Mutating a nanobody against a putative redox protein from Halovivax

The surface that the binder covers on this target consists of a short loop and two helical stretches, with a mix of nonpolar and charged side chains. The target is a putative redox protein and regulator of disulfide bond formation from Halovivax, possibly just one domain of it, and the binder is a 122-residue nanobody.

Target sequence: MTNPSDADVTIDSRGATCPGPLMDLIGRVKTLDPGTTVALRTSERNSTTDVPAWLDEAGHDLVEIDEGDDEWTIYLEVT

Starting nanobody: QVQLQESGGGLVQAGGSLRLSCAASGTISGDSVFGWYRQAPGKEREFVATIFDDGSTDYADSVKGRFTISRDNAKNTVYLQMNSLKPEDTAVYYCAVLIMPGGSYASARLYWGQGTQVTVSS

Folding the sequences together gives this model.
């Protein structure tokens, strides 16, 4: 039940095709301290599978995925 | 390990053109996507352009029609042709490559260059 305004960082990748949203996330996360919460906005459905898979391998926490009309917001915490 | 080296930045008058180059060295295993990003002082890094293995491209709205990304696979080099430059294009430009060993985003790794300064004076 987190909305984008509650995250420490919001990344708007709507309109980008795969793997644009993941590239945006990976690049931004490298600059963030552990404990930072991130909201990644995407209009690419594949992000809802690709981002969680990357988070798990990289050791970050998936918090929630909110589904809207043809768009998603993926909430994560940097660890 | 992949290393990226940008070149071609500099000072240019508004309306001018520059061509950035990004040479990749090291072994690229799996699929790869090259891109250009930029960061102005006090601002977040922003997407500029992407080019895929199959040659398809994507651009930020702010640069469409003015910038062209291209790729020379024989030289492992990616280019950004920047035309009709504006003062707001002033930034450090970074080359990036996303490598997906085995074709999976789960193991994707992102590598960055050191950046090249582009300054557009009015």
């Amino acid at each position: 039940m987190t909305n984008p305004s509650d995250a420490d960082v919001t990344i708007d990748s709507r309109g980008a095709t795969c793997p644009g949203p993941l590239m945006d996330l990976i690049g931004r996360v490298k600059t963030l301290d552990p404990g930072t919460t991130v909201a990644l906005r995407t209009s690419e459905r594949n992000s809802t599978t690709d981002v969680p898979a990357w988070l798990d391998e990289a050791g970050h926490d998936l918090v929630e995925i909110d589904e809207g009309d043809d768009e998603w917001t993926i909430y994560l915490e940097v660890t | 390990q992949v290393q990226l080296q940008e070149s071609g930045g500099g000072l240019v008058q508004a309306g001018g053109s520059l061509r950035l180059s990004c040479a990749a060295s090291g072994t690229i295993s799996g699929d790869s996507v090259f891109g250009w990003y930029r960061q102005a002082p006090g601002k977040e890094r922003e997407f500029v352009a992407t080019i895929f293995d199959d040659g398809s491209t994507d651009y930020a709205d702010s640069v469409k029609g003015r910038f062209t990304i291209s790729r020379d696979n024989a030289k492992n080099t990616v280019y950004l042709q920047m035309n009709s430059l504006k003062p707001e294009d002033t930034a450090v430009y970074y080359c990036a490559v996303l490598i997906m060993p085995g074709g999976s985003y789960a193991s994707a790794r992102l590598y960055w260059g050191q950046g090249t300064q582009v300054t557009v004076s009015s």

All structures and outcomes here are model predictions, and none comes from an experiment. Numbering runs sequentially along each chain rather than by an antibody scheme. Each variant is made from the incumbent, the best design so far, and compared with it. The first incumbent is the starting nanobody, which cannot be placed on the target with confidence.

If Y105E is made in CDR3, does binding suffer? Prediction: yes, it suffers, and the mutation is dropped. Neither design has a reliable pose, so contacts offer no explanation. Glutamate may be poorly suited to a patch that carries the target's acidic Asp50 and Glu57.

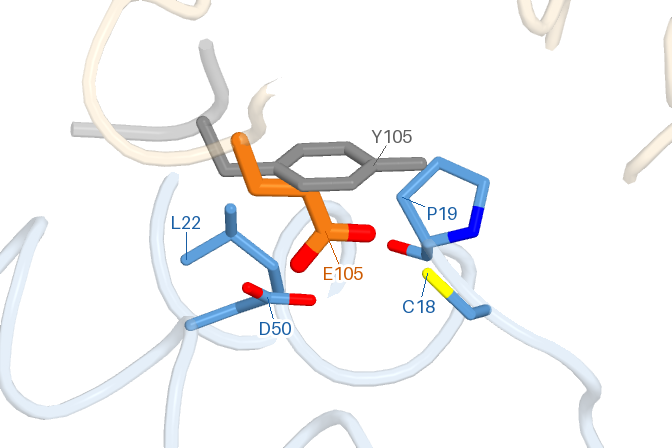
Y105E with target Cys18, Pro19, Leu22 and Asp50; close-ups show the old side chain in gray, the new one in orange and target residues in blue. Only one of the repeated predictions is pictured each time, with dashes for its possible hydrogen bonds; the text goes by what most predictions agree on, which may be fewer bonds.

How does Y105M fare against the incumbent? Prediction: about equally, so the binder keeps Tyr105. The pose remains uncertain. Since uncharged methionine is tolerated, glutamate's trouble may lie in its charge more than in the missing ring.

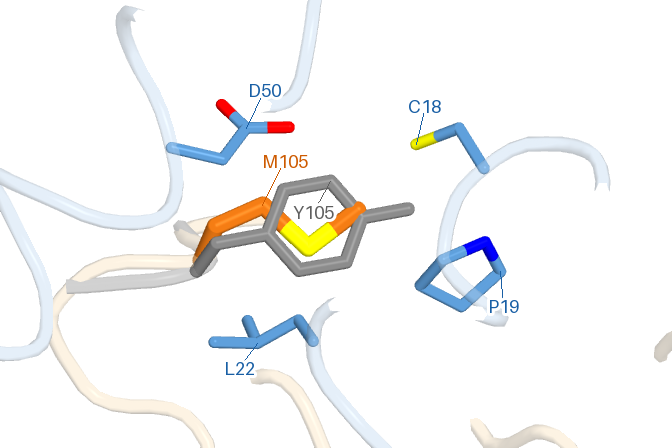
Y105M with target Cys18, Pro19, Leu22 and Asp50.

Does binding survive L98M, also in CDR3? Prediction: it is about unchanged, and Leu98 stays. One nonpolar side chain replaces another of similar size, with no dependable contacts to compare.

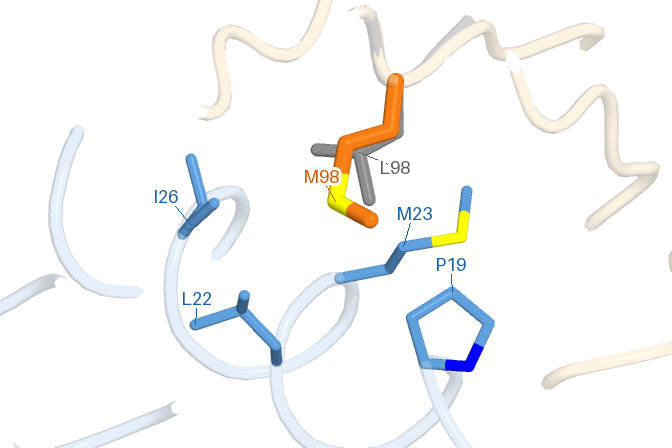
L98M with target Pro19, Leu22, Met23 and Ile26.

What is the binding outcome of L98I+L110F in CDR3? Prediction: impaired binding, so both are discarded. Isoleucine branches closer to the backbone than leucine, and phenylalanine is bulkier. Either could be responsible, and there is still no settled pose to consult.

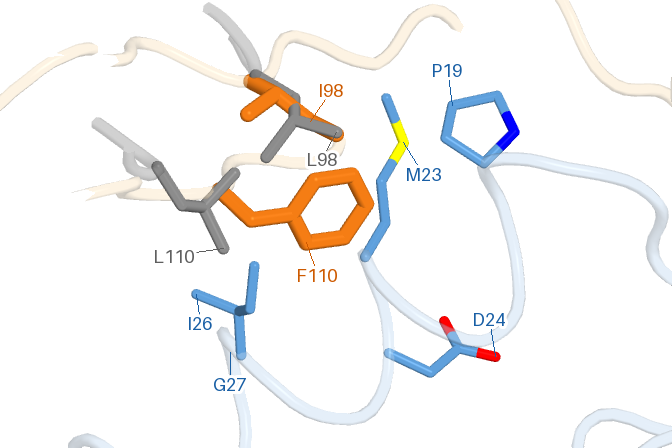
L98I+L110F with target Pro19, Met23, Asp24, Ile26 and Gly27.

Does D58N+S107F hurt binding? Prediction: no, binding improves, and this variant becomes the incumbent. A credible pose emerges, with Asn58 in CDR2 hydrogen-bonding to the target's Thr17 and Phe107 in CDR3 resting against the target's Glu57. Removing a negative charge may suit this acidic protein, and a ring can cover glutamate's carbon chain as serine cannot. The credit cannot be divided between them.

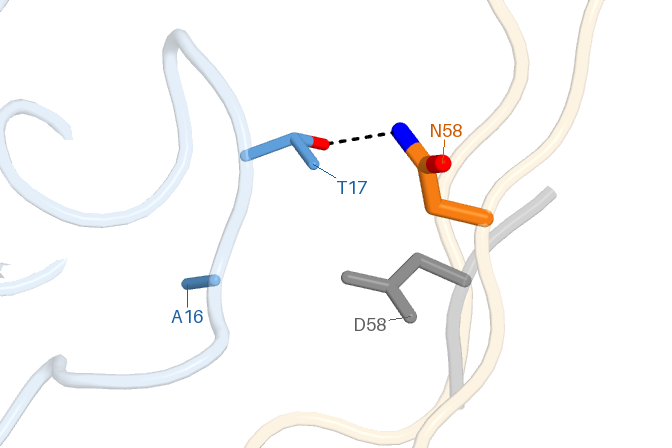
D58N with target Ala16 and Thr17.

How does N58L compare with the incumbent? Prediction: it fares worse, and Asn58 is retained. The asparagine hydrogen-bonds to the target's Thr17, whereas the leucine variant has no trustworthy pose. Leucine is similar in size but nonpolar, which suggests that a polar group helps here.

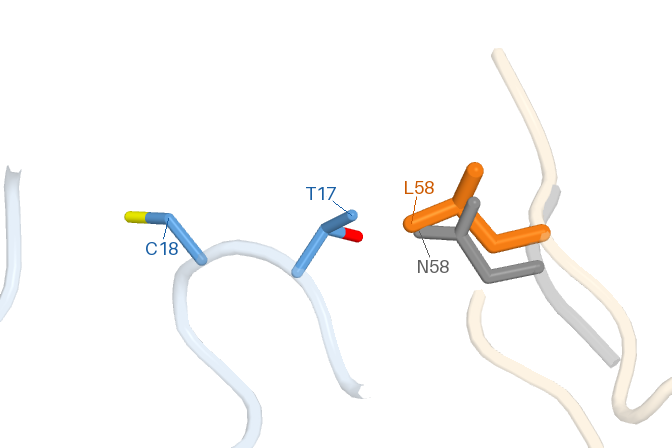
N58L with target Thr17 and Cys18.

Does binding come through V33T in CDR1 intact? Prediction: no, it weakens, and the mutation is set aside. The binder's Val33 lies against the target's Pro19, but with threonine the pose becomes uncertain. Trading a methyl for a hydroxyl may cost useful nonpolar contact in these surroundings.

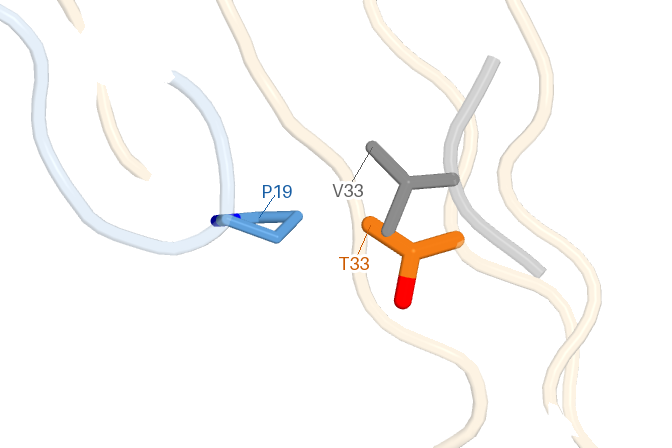
V33T with target Pro19.

What does S29A in CDR1 do to binding? Prediction: binding is essentially unchanged, and Ser29 stays. Neither side chain makes lasting contact with the target, which probably explains why the hydroxyl matters so little.

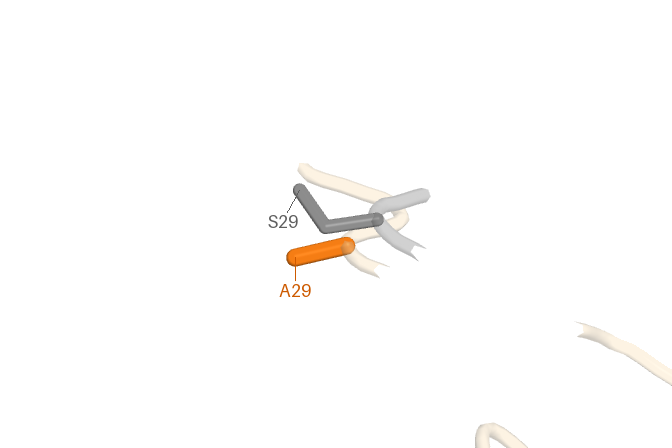
S29A, with no target residue near enough to be drawn.

If F52V is made in CDR2, does binding suffer? Prediction: no, it improves, giving a new incumbent. The binder's Phe52 presses on the target's Pro19, while valine only grazes it. The binder's Thr50 gains contact with the target's Met23, and Asn58 loses its hydrogen bond to the target's Thr17, so that bond is evidently dispensable. Removing the large ring may let the surfaces settle together differently.

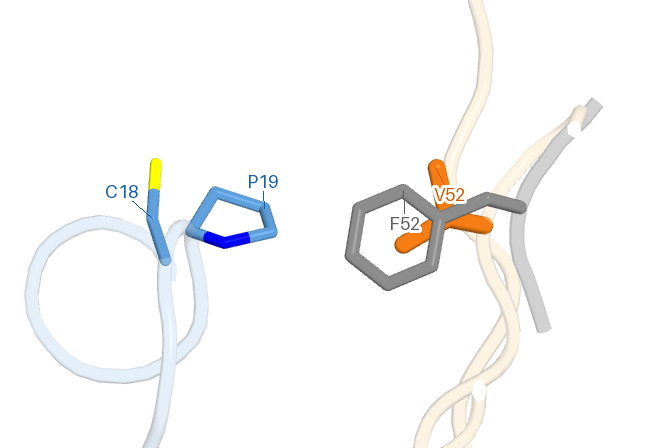
F52V with target Cys18 and Pro19.

How does V33T fare now that the incumbent carries Val52? Prediction: it fares better and is carried forward. Threonine keeps valine's contact with the target's Pro19, and the binder's Met100 now reaches that proline too. The binder's Thr50 eases off the target's Met23, and its Tyr105 leaves the target's Cys18. Only F52V separates this case from the earlier V33T variant, so the preference at position 33 appears to depend on position 52.

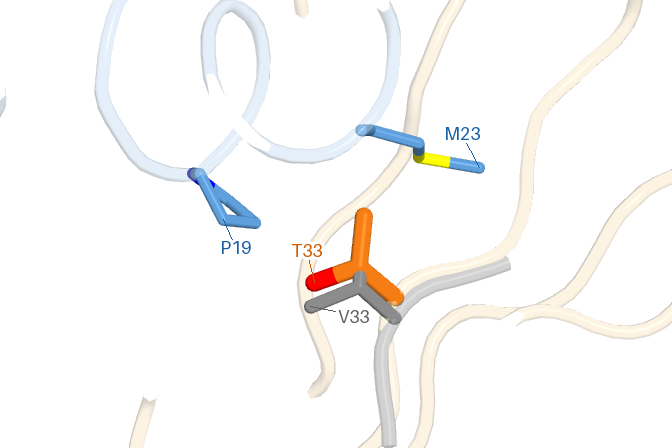
V33T with target Pro19 and Met23.

Does binding survive G35Y+A108M? Prediction: no, it weakens greatly, and both are rejected. In the incumbent, Gly35 of CDR1 skims the target's Met23, and the backbone of Ala108 in CDR3 hydrogen-bonds to the target's Trp54. The variant cannot be placed reliably. Both mutations add bulk where the chains come close, so either may cause crowding.

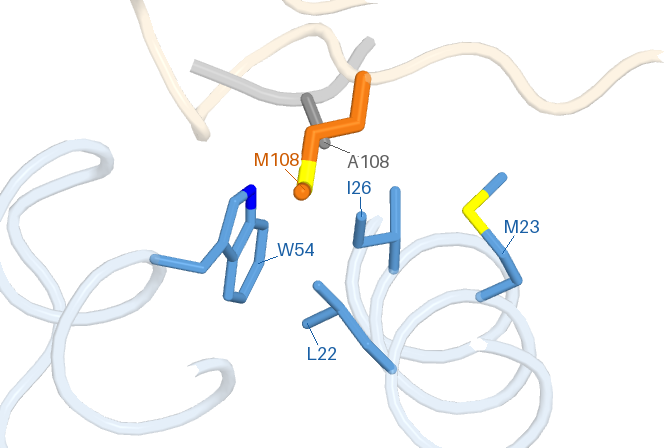
A108M with target Leu22, Met23, Ile26 and Trp54.

What is the binding outcome of T33I? Prediction: severely impaired binding, so Thr33 stays. Isoleucine still meets the target's Pro19, and the binder's Tyr105 regains the target's Cys18. However, the binder's Met100 loses Pro19, and its framework Tyr37 loses the target's Met23. The longer side chain may prop the surfaces apart.

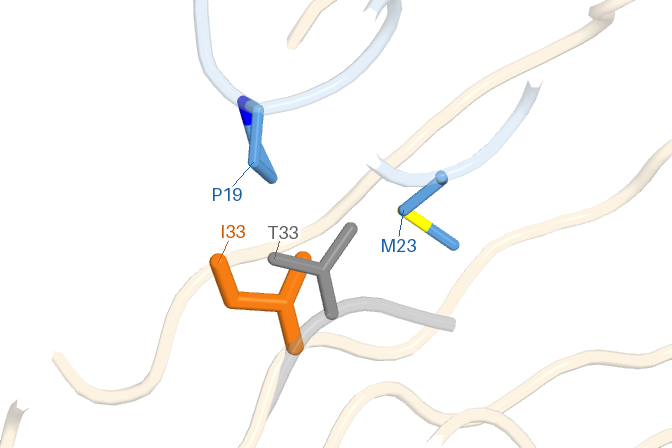
T33I with target Pro19 and Met23.

Does S32N+S56I+Y105R harm binding? Prediction: no, binding improves, and all three enter the incumbent. The binder's Tyr105 lies against the target's Pro19, Leu22 and Asp50. Arginine gives up the proline, keeps the others and forms a salt bridge with Asp50. In CDR2, Ile56 brushes the target's Thr17 where serine had no stable contact, and Asn58 now leans on the target's Ala16. Position 32 in CDR1 has no persistent contact before or after. The salt bridge is a plausible contributor, consistent with the earlier setback for glutamate at 105, but no variant isolates it.

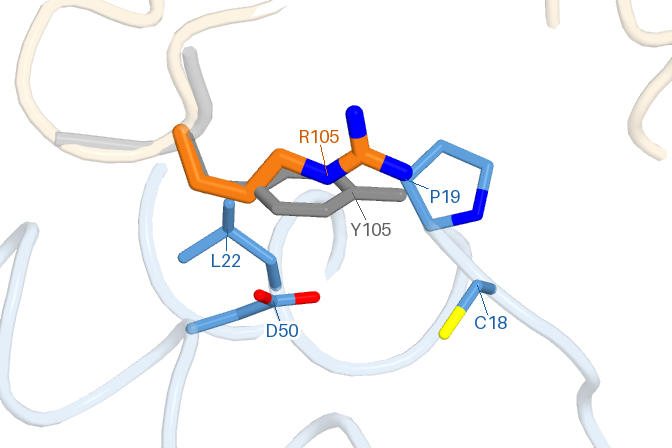
Y105R with target Cys18, Pro19, Leu22 and Asp50.

How does G35P+T50I+V52L fare against the incumbent? Prediction: far worse, and none is kept. The binder's Gly35 and Thr50 lightly touch the target's Met23, as Val52 does the target's Cys18 and Pro19. After mutation, no convincing pose remains. Proline could distort the binder's strand, and the larger CDR2 side chains could crowd the interface, but these effects cannot be separated.

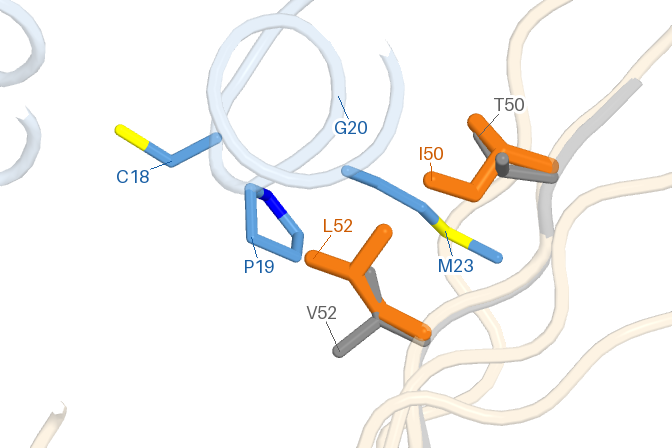
T50I and V52L, laid onto the earlier design's pose, with target Cys18, Pro19, Gly20 and Met23.

Does binding survive F34L+A106D+F107H intact? Prediction: no, it weakens sharply, and the incumbent stands. Beforehand, Phe34 in CDR1 is marginally in contact with the target's Met23, while Ala106 and Phe107 in CDR3 sit against the target's Ala53 and Glu57 respectively. The variant has no dependable pose. Aspartate brings negative charge toward an acidic helix, histidine makes the ring more polar, and leucine may alter the binder's own packing. Any of these could contribute.

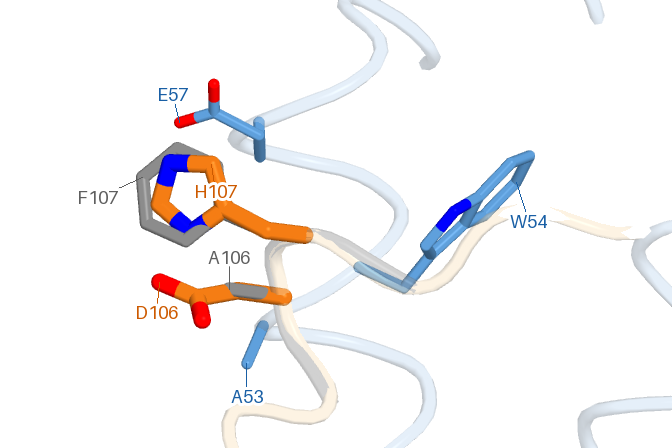
A106D and F107H with target Ala53, Trp54 and Glu57.

What does A96Y, at the base of CDR3, do to binding? Prediction: binding is greatly impaired, and Ala96 stays. The alanine just reaches the target's Met23, and with tyrosine the pose is no longer reliable. There is probably no room for a ring here, either against the target or within the nanobody.

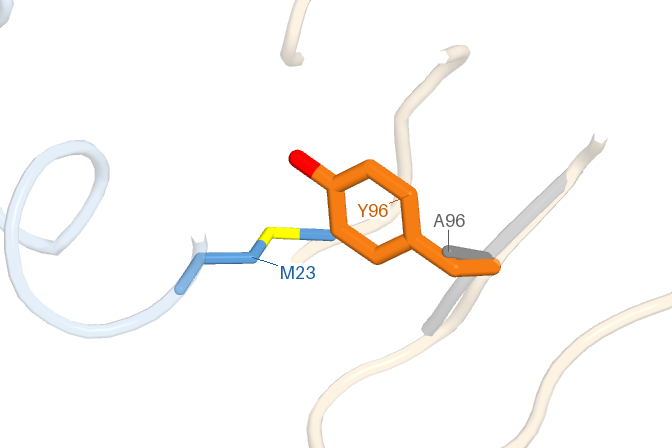
A96Y, laid onto the earlier design's pose, with target Met23.

The best design overall carries S32N+V33T+F52V+S56I+D58N+Y105R+S107F. It is predicted to bind far better than the starting nanobody, with moderate confidence in the interface.

Final nanobody: QVQLQESGGGLVQAGGSLRLSCAASGTISGDNTFGWYRQAPGKEREFVATIVDDGITNYADSVKGRFTISRDNAKNTVYLQMNSLKPEDTAVYYCAVLIMPGGSRAFARLYWGQGTQVTVSS

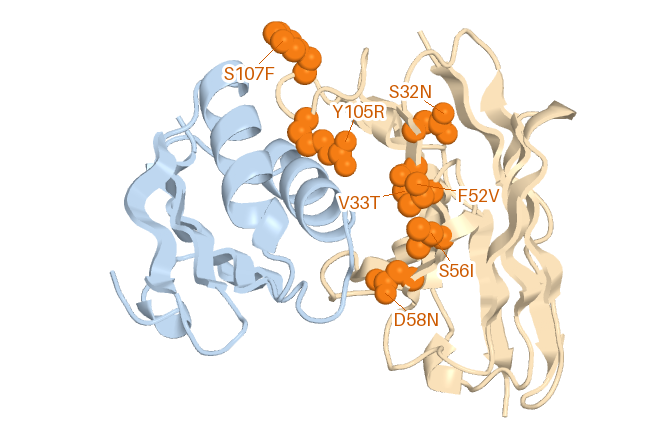
The whole final complex, with the target in pale blue, the binder in pale orange and side chains that differ from the start as orange spheres.

The predictions favor a close, mostly nonpolar fit around the target's Pro19 and Met23. The binder's Thr33, Leu98 and Met100 cover the proline, while its Tyr37, Leu98 and Leu110 meet the methionine. Tyr37 also hydrogen-bonds to the target's Asp24, and Leu110 contacts the target's Ile26 and hydrogen-bonds through its backbone to the target's Lys30. Valine at binder position 52 is favored together with threonine at 33, and asparagine is preferred to leucine at 58, beside the target's loop.

Along the target's acidic helix, the favored design has a long, positive side chain at binder position 105 for Asp50 and nearby Leu22, a small one at 106 for Ala53, a nonpolar ring at 107 for Glu57, and alanine at 108, whose backbone bonds to Trp54. The predictions argue against glutamate at binder position 105, isoleucine at 33 and tyrosine at 96. Less certainly, because these mutations come only in groups, they also discourage negative charge at 106 and added bulk at 35, 50, 108 and 110.